# Fitting a minibinder to a DUF2017 protein

The surface this binder covers is mostly helical, with loops at its edges. Leucines, isoleucines and aromatic rings lie among charged side chains and exposed backbone. It belongs to a DUF2017 domain-containing protein, and the binder is a 67-residue miniprotein that meets it with two helices.

Target sequence: MTGLVLMTITRIEAAHLADLVSQFATVLSEPDQDPAIERLSPSVYPDDAAASAEFRDLTRSALLERRRMDSAVVLAALNDAGLTTDTADVAHASALEEVVLTLSASDAESWLRTLSAIRLVLATRLGITTEDDLDSEDPRFGIYEWVGYRLDGLVNAINA

Starting binder: MKKLSKSELFLIFIFFTGFVFYLYRQFREKIEKAGDEGDDEELEEEFLEEYRKAYEEFKKFIEELEE

Predicted starting complex, target first:
Amino acid sequence: MTGLVLMTITRIEAAHLADLVSQFATVLSEPDQDPAIERLSPSVYPDDAAASAEFRDLTRSALLERRRMDSAVVLAALNDAGLTTDTADVAHASALEEVVLTLSASDAESWLRTLSAIRLVLATRLGITTEDDLDSEDPRFGIYEWVGYRLDGLVNAINA
Amino acid sequence: MKKLSKSELFLIFIFFTGFVFYLYRQFREKIEKAGDEGDDEELEEEFLEEYRKAYEEFKKFIEELEE
């Protein structure tokens, strides 16, 4: 059956992903200074800003805790594969070695949710509203494109 | 003194990580263009040297911000 998802990643990619996910989880612990985090908590009462804000405050802790838990699944998978090497130490001969991660369907869903949330934050920070806003020659968009590439791979692997 | 917020640090790490992935993409393109006739070890060493330089500049940048 389709219970396992395979993902191939180099050690240097994994080290930077682990760092990114770790930093994302840190931002989730201080959510009210980042308008990109607000996009993770949709407005439910569009005609009443005060009611929407109150609803968002009541549900925000649970939603952010869910995202922190998903992030922990991602970090655990990377750590279990030996891929959480400090980025200061990753520039040795094995940095470009590819490792195959085997993810359960449940873990793959946590990966999808985490990468999707990070991509939404990046889109907000970079001002991306359409694909026409992307510039593949601009290094600032490199992480956005990389995360999109990984999301596409996960979706395809889940559907295989 | 002033300190960077968690959101500001996240943004700075995003840009550095984006640059790393940009370098990695350039490296992958060079490997693909070279094909079987390329010297993969030479291209790998070039990538790793560029990565080390970028990391050291990033580390210095962060240290200067935290004074």

All structures and outcomes here come from computation, with no affinity measured. Each mutant is built on the running best and compared with it. Mutated positions always belong to the binder.

## 1. Position 18

G to S at position 18, in the first helix, is predicted to improve binding. Glycine only grazes target P139, G142 and I143. Serine packs against target R140 and I143 and hydrogen-bonds to the backbone of R140, G142 and I143. A small hydroxyl seems well suited to this exposed backbone, and the mutant becomes the running best.

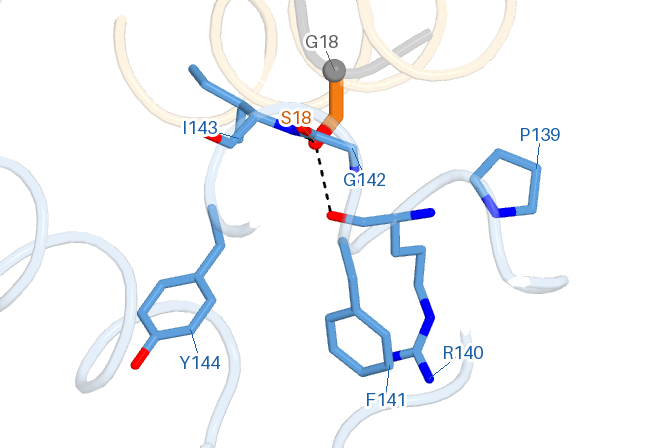
G to S at position 18 near target R140, G142 and I143, with the old side chain gray, the new one orange and target residues blue. Throughout, dashed lines are the polar contacts of just the one model drawn; the description keeps to bonds found in a majority of the models.

## 2. Positions 22, 24 and 47

Computed binding goes down with Y to V at position 22, Y to H at 24 and F to Y at 47. V22 keeps target P139 but loses E137. H24 gives up target T10, L96 and a hydrogen bond to E13, while Y47 packs as before. The lost contacts may be responsible, though no mutation is isolated.

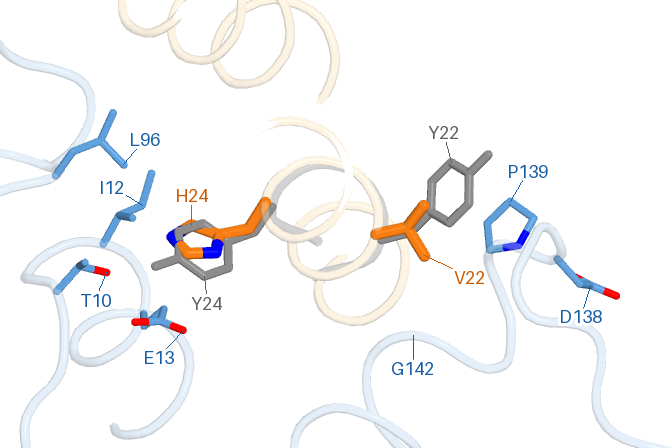
Y to H at 24 and Y to V at 22, with target T10, E13, L96 and P139.

## 3. Positions 18, 19 and 22

The mutant with S to A at position 18, F to L at 19 and Y to F at 22 comes out behind in the prediction. Alanine has no hydroxyl to bond with the target backbone, and L19 hardly reaches target P139. Either loss could outweigh the contact F22 adds with target D138.

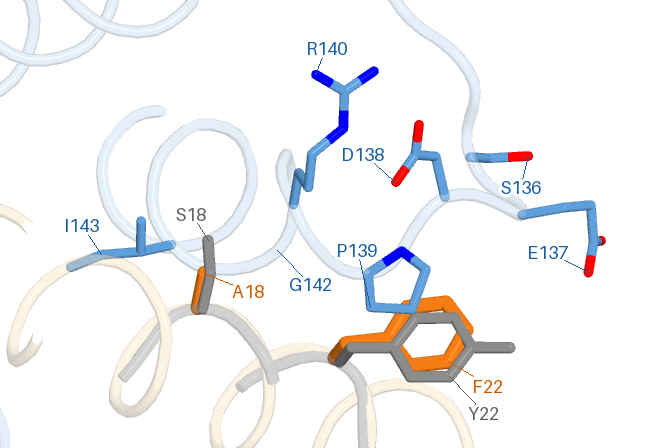
S to A at 18 and Y to F at 22, with target E137, D138, P139 and R140.

## 4. Positions 21 and 52

Together, F to V at position 21 and R to L at 52 are predicted to impair binding. The shorter V21 keeps target G142 and W146 but loses E13, H16 and I143. On the second helix, L52 still touches target A91 but lacks arginine's hydrogen bond to its backbone. Both may contribute.

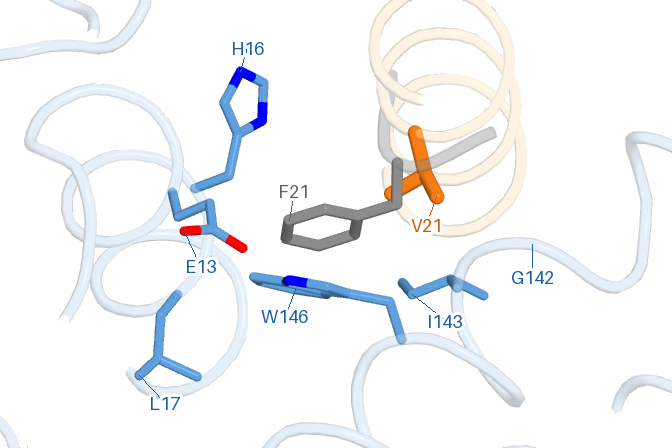
F to V at 21, with target E13, H16, I143 and W146.

## 5. Position 6

K to A at position 6 is predicted to be tolerated. Near the start of the first helix, lysine forms a salt bridge with target E30, which alanine merely brushes. That bridge apparently adds little. The running best keeps K6.

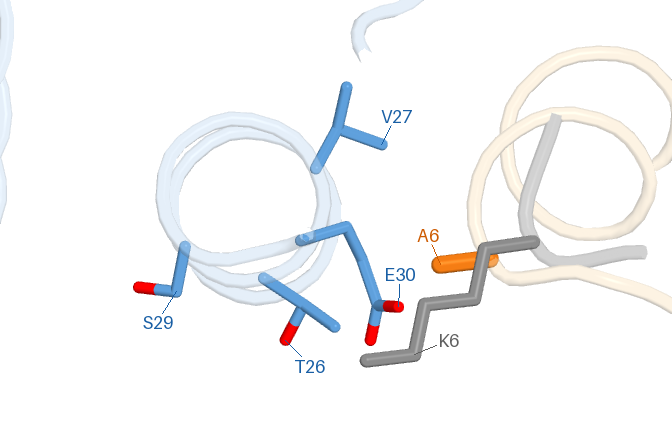
K to A at 6, with target T26, V27 and E30.

## 6. Positions 13 and 22

Computed binding goes up with F to L at position 13 and Y to W at 22. L13 keeps target Q23 but loses D19 and L20, and W22 keeps P139 but loses E137. The gain may lie elsewhere: binder L9 and the K6 backbone now engage target Q23, and binder F10 reaches V121. Both mutations enter the running best, their separate effects unknown.

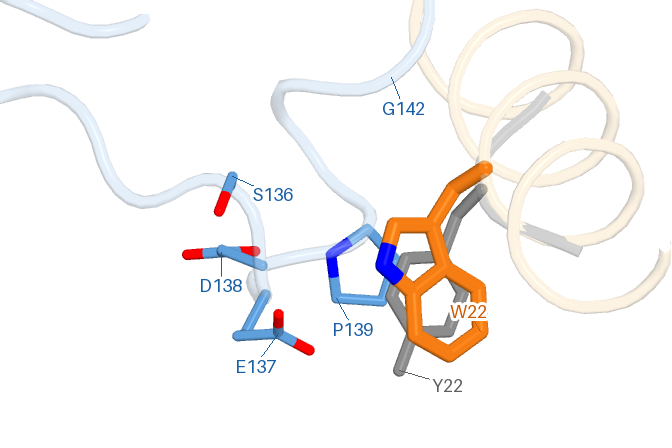
Y to W at 22, with target E137 and P139.

## 7. Position 9

L to R at position 9 is predicted to be damaging. Leucine rests against target Q23, whereas arginine finds no stable partner, and the binder's backbone hydrogen bond to Q23 also disappears. A compact nonpolar side chain may help seat this end of the helix.

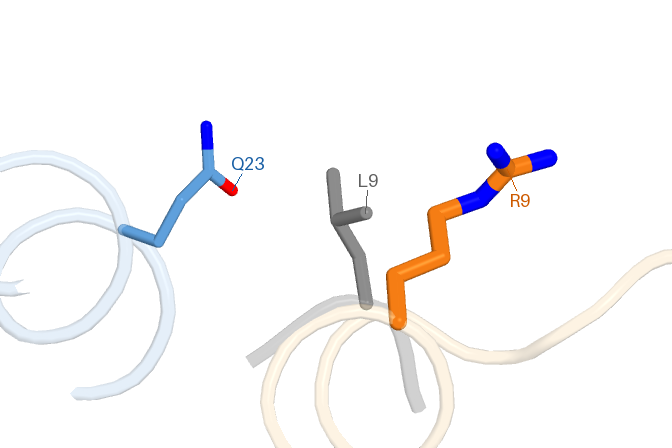
L to R at 9, with target Q23.

## 8. Positions 18 and 55

With S to W at position 18 and Y to R at 55, computed binding falls sharply. No reliable bound arrangement emerges. Tryptophan is probably too bulky for serine's niche against the target backbone, but the mutant also removes the tyrosine that packs and hydrogen-bonds with target T87 and A88.

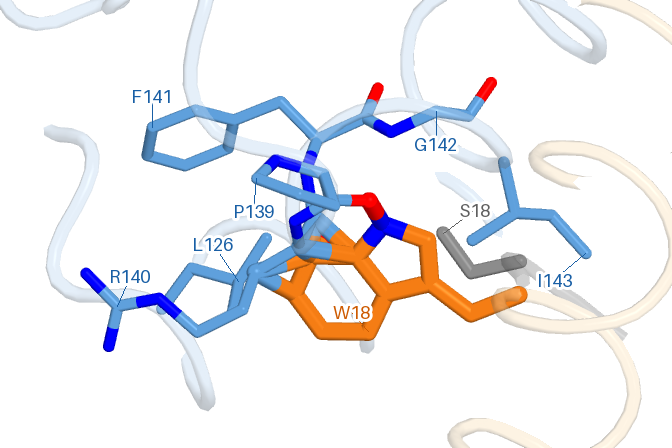
S to W at 18, with target P139, R140, G142 and I143.

## 9. Position 17

T to S at position 17 comes out behind in the prediction. Serine gains a hydrogen bond to target H16 but loses threonine's packing on I143. Threonine's extra methyl group appears to be worth more here than the new polar contact.

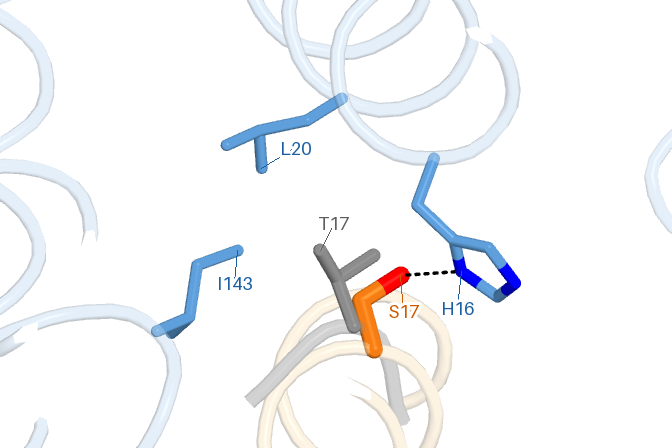
T to S at 17, with target H16 and I143.

## 10. Position 48

L to F at position 48 leaves computed binding about level. Leucine on the second helix only skims target H92 and A95, while phenylalanine lies against both, plus A91, A93 and L96. The broader contact brings no clear benefit, and the running best keeps L48.

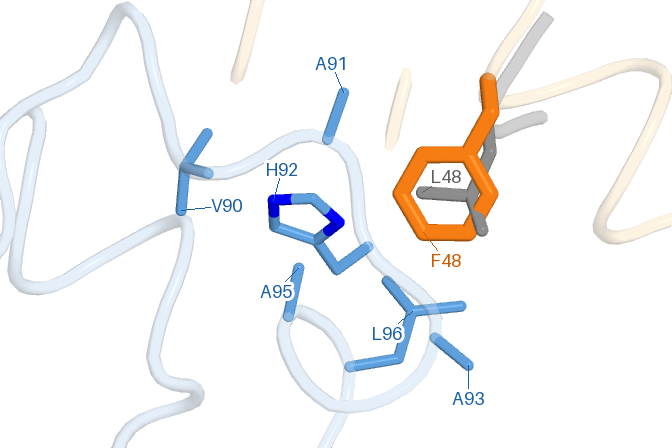
L to F at 48, with target A91, H92, A93, A95 and L96.

## 11. Position 21

F to R at position 21 is predicted to impair binding severely. Phenylalanine sits among target E13, H16, I143 and W146, but with arginine the model cannot place the binder with confidence. Burying a charge in this partly nonpolar site is probably costly, even with E13 nearby.

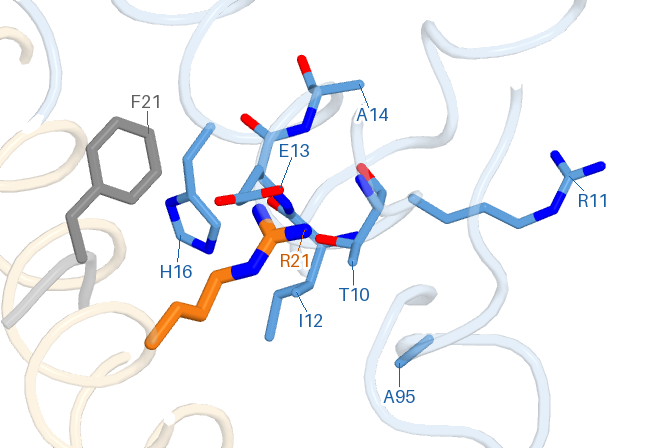
F to R at 21, overlaid on the earlier design's pose, with target I12, E13 and H16.

## 12. Positions 6, 21 and 48

Combining K to A at position 6, F to M at 21 and L to F at 48 is predicted to be advantageous. A6 touches target T26 and V27, and F48 covers A91, H92, A93 and L96. Flexible, nonpolar M21 keeps target E13, H16 and W146, while binder I14 picks up the I143 contact it drops.

A6 and F48 each made little difference alone, which hints at methionine or a joint effect, but M21 is not tested separately. All three join the running best.

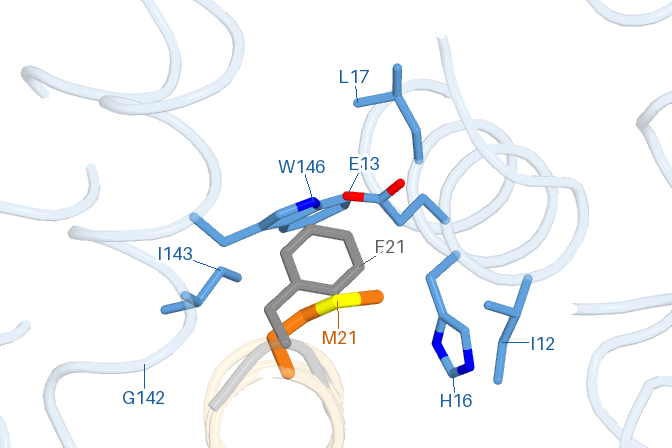
F to M at 21, with target E13, H16, I143 and W146.

## 13. Position 10

Computed binding goes down with F to H at position 10. Phenylalanine nestles against target L20, Q23, F24 and V27. Histidine hydrogen-bonds to target R125 but loses L20 and F24, suggesting that this patch prefers a hydrophobic ring.

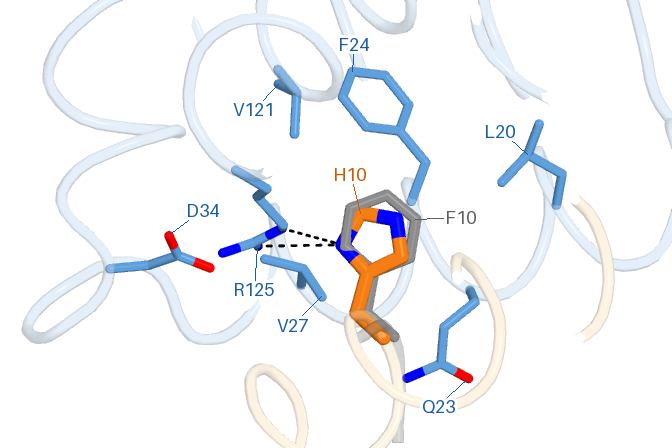
F to H at 10, with target L20, F24, V27 and R125.

## 14. Positions 18 and 51

S to V at position 18 with Y to L at 51 comes out far behind in the prediction. No dependable complex is modelled. Valine cannot make serine's bonds to the target backbone. Leucine replaces a tyrosine that packs on target I12, H16, V90 and A91 and hydrogen-bonds to H16 and the T87 backbone. Either change could be decisive.

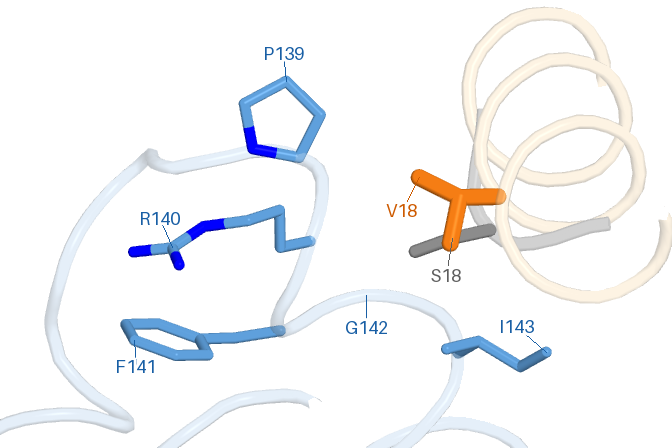
S to V at 18, with target P139, R140, G142 and I143.

## 15. Positions 6, 10 and 20

A to S at position 6, F to K at 10 and V to I at 20 are together predicted to be very damaging. The binder's placement becomes uncertain. Lysine facing the hydrophobic target L20, F24 and V27 is the likeliest cause, given the histidine result, though S6 near target T26 and I20 near H16 may contribute.

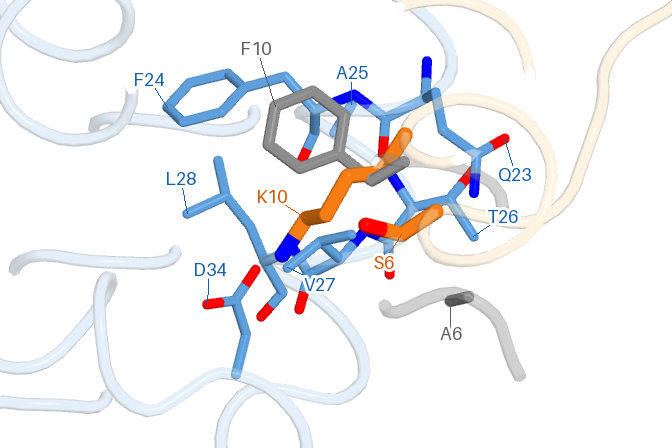
F to K at 10 and A to S at 6, overlaid on the earlier design's pose, with target Q23, F24, T26 and V27.

## 16. Position 27

F to Y at position 27 is predicted to be tolerated. Both rings lean on target L96 from the first helix, and the added hydroxyl makes no hydrogen bond to the target. The running best keeps F27.

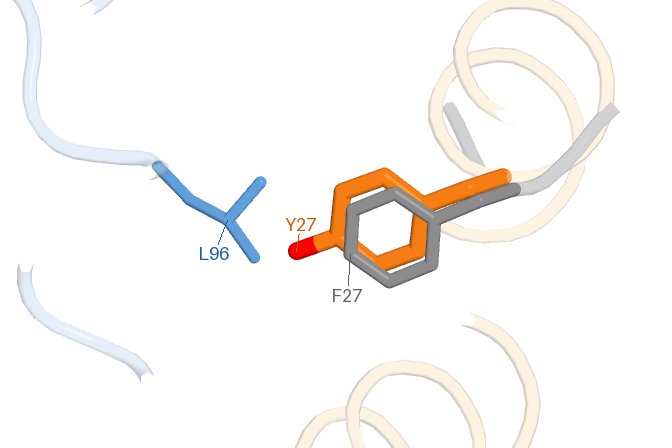
F to Y at 27, with target L96.

## 17. Positions 11, 44 and 67

Computed binding hardly moves with L to M at position 11, E to R at 44 and E to Q at 67. M11 packs more fully against target R125. Position 44 touches target L96 with either charge, and the terminal residue 67 has no steady contact. None is carried forward.

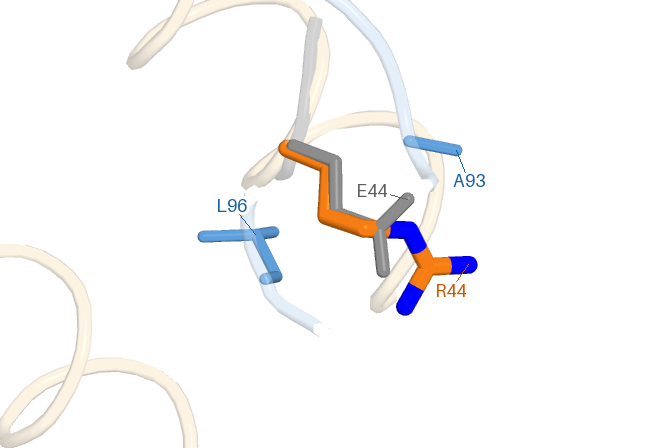
E to R at 44, with target A93 and L96.

## What this target wants

The best design overall is mutant 12, predicted to bind far better than the start. It carries A6, L13, S18, M21, W22 and F48.

Final binder: MKKLSASELFLILIFFTSFVMWLYRQFREKIEKAGDEGDDEELEEEFFEEYRKAYEEFKKFIEELEE

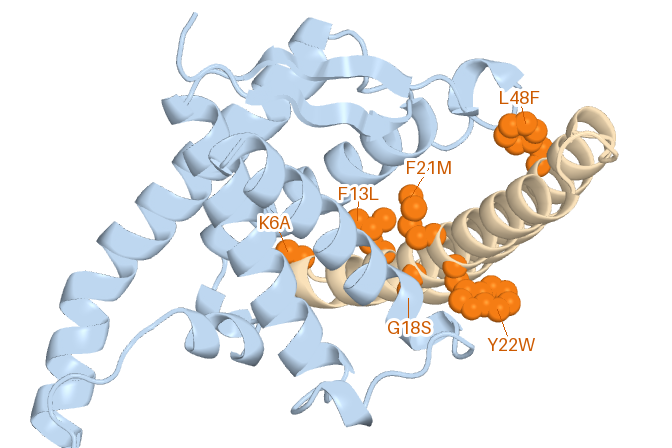
The final complex, with the target pale blue, the binder pale orange and side chains that differ from the start as orange spheres.

Along the binder's first helix, the predictions favor a hydrophobic ring at 10 against target L20, F24 and V27, leucine at 9, and threonine at 17 against I143. They favor a small hydroxyl at 18 for the backbone from target P139 to I143, and a long or aromatic nonpolar side chain at 21 beside H16 and W146. L13 and W22 are supported only as a pair.

On the second helix, Y51, R52 and Y55 pack and hydrogen-bond around the target loop from T87 to A91. Keeping them looks prudent, although each is replaced only alongside another mutation. Positions 6, 27, 44 and 48 appear more forgiving.

The predictions argue against positive charge at 9 or 21, polar side chains at 10, and probably bulky or purely nonpolar ones at 18. Trading hydrophobic packing for a new hydrogen bond, as at 10 and 17, lowers computed binding.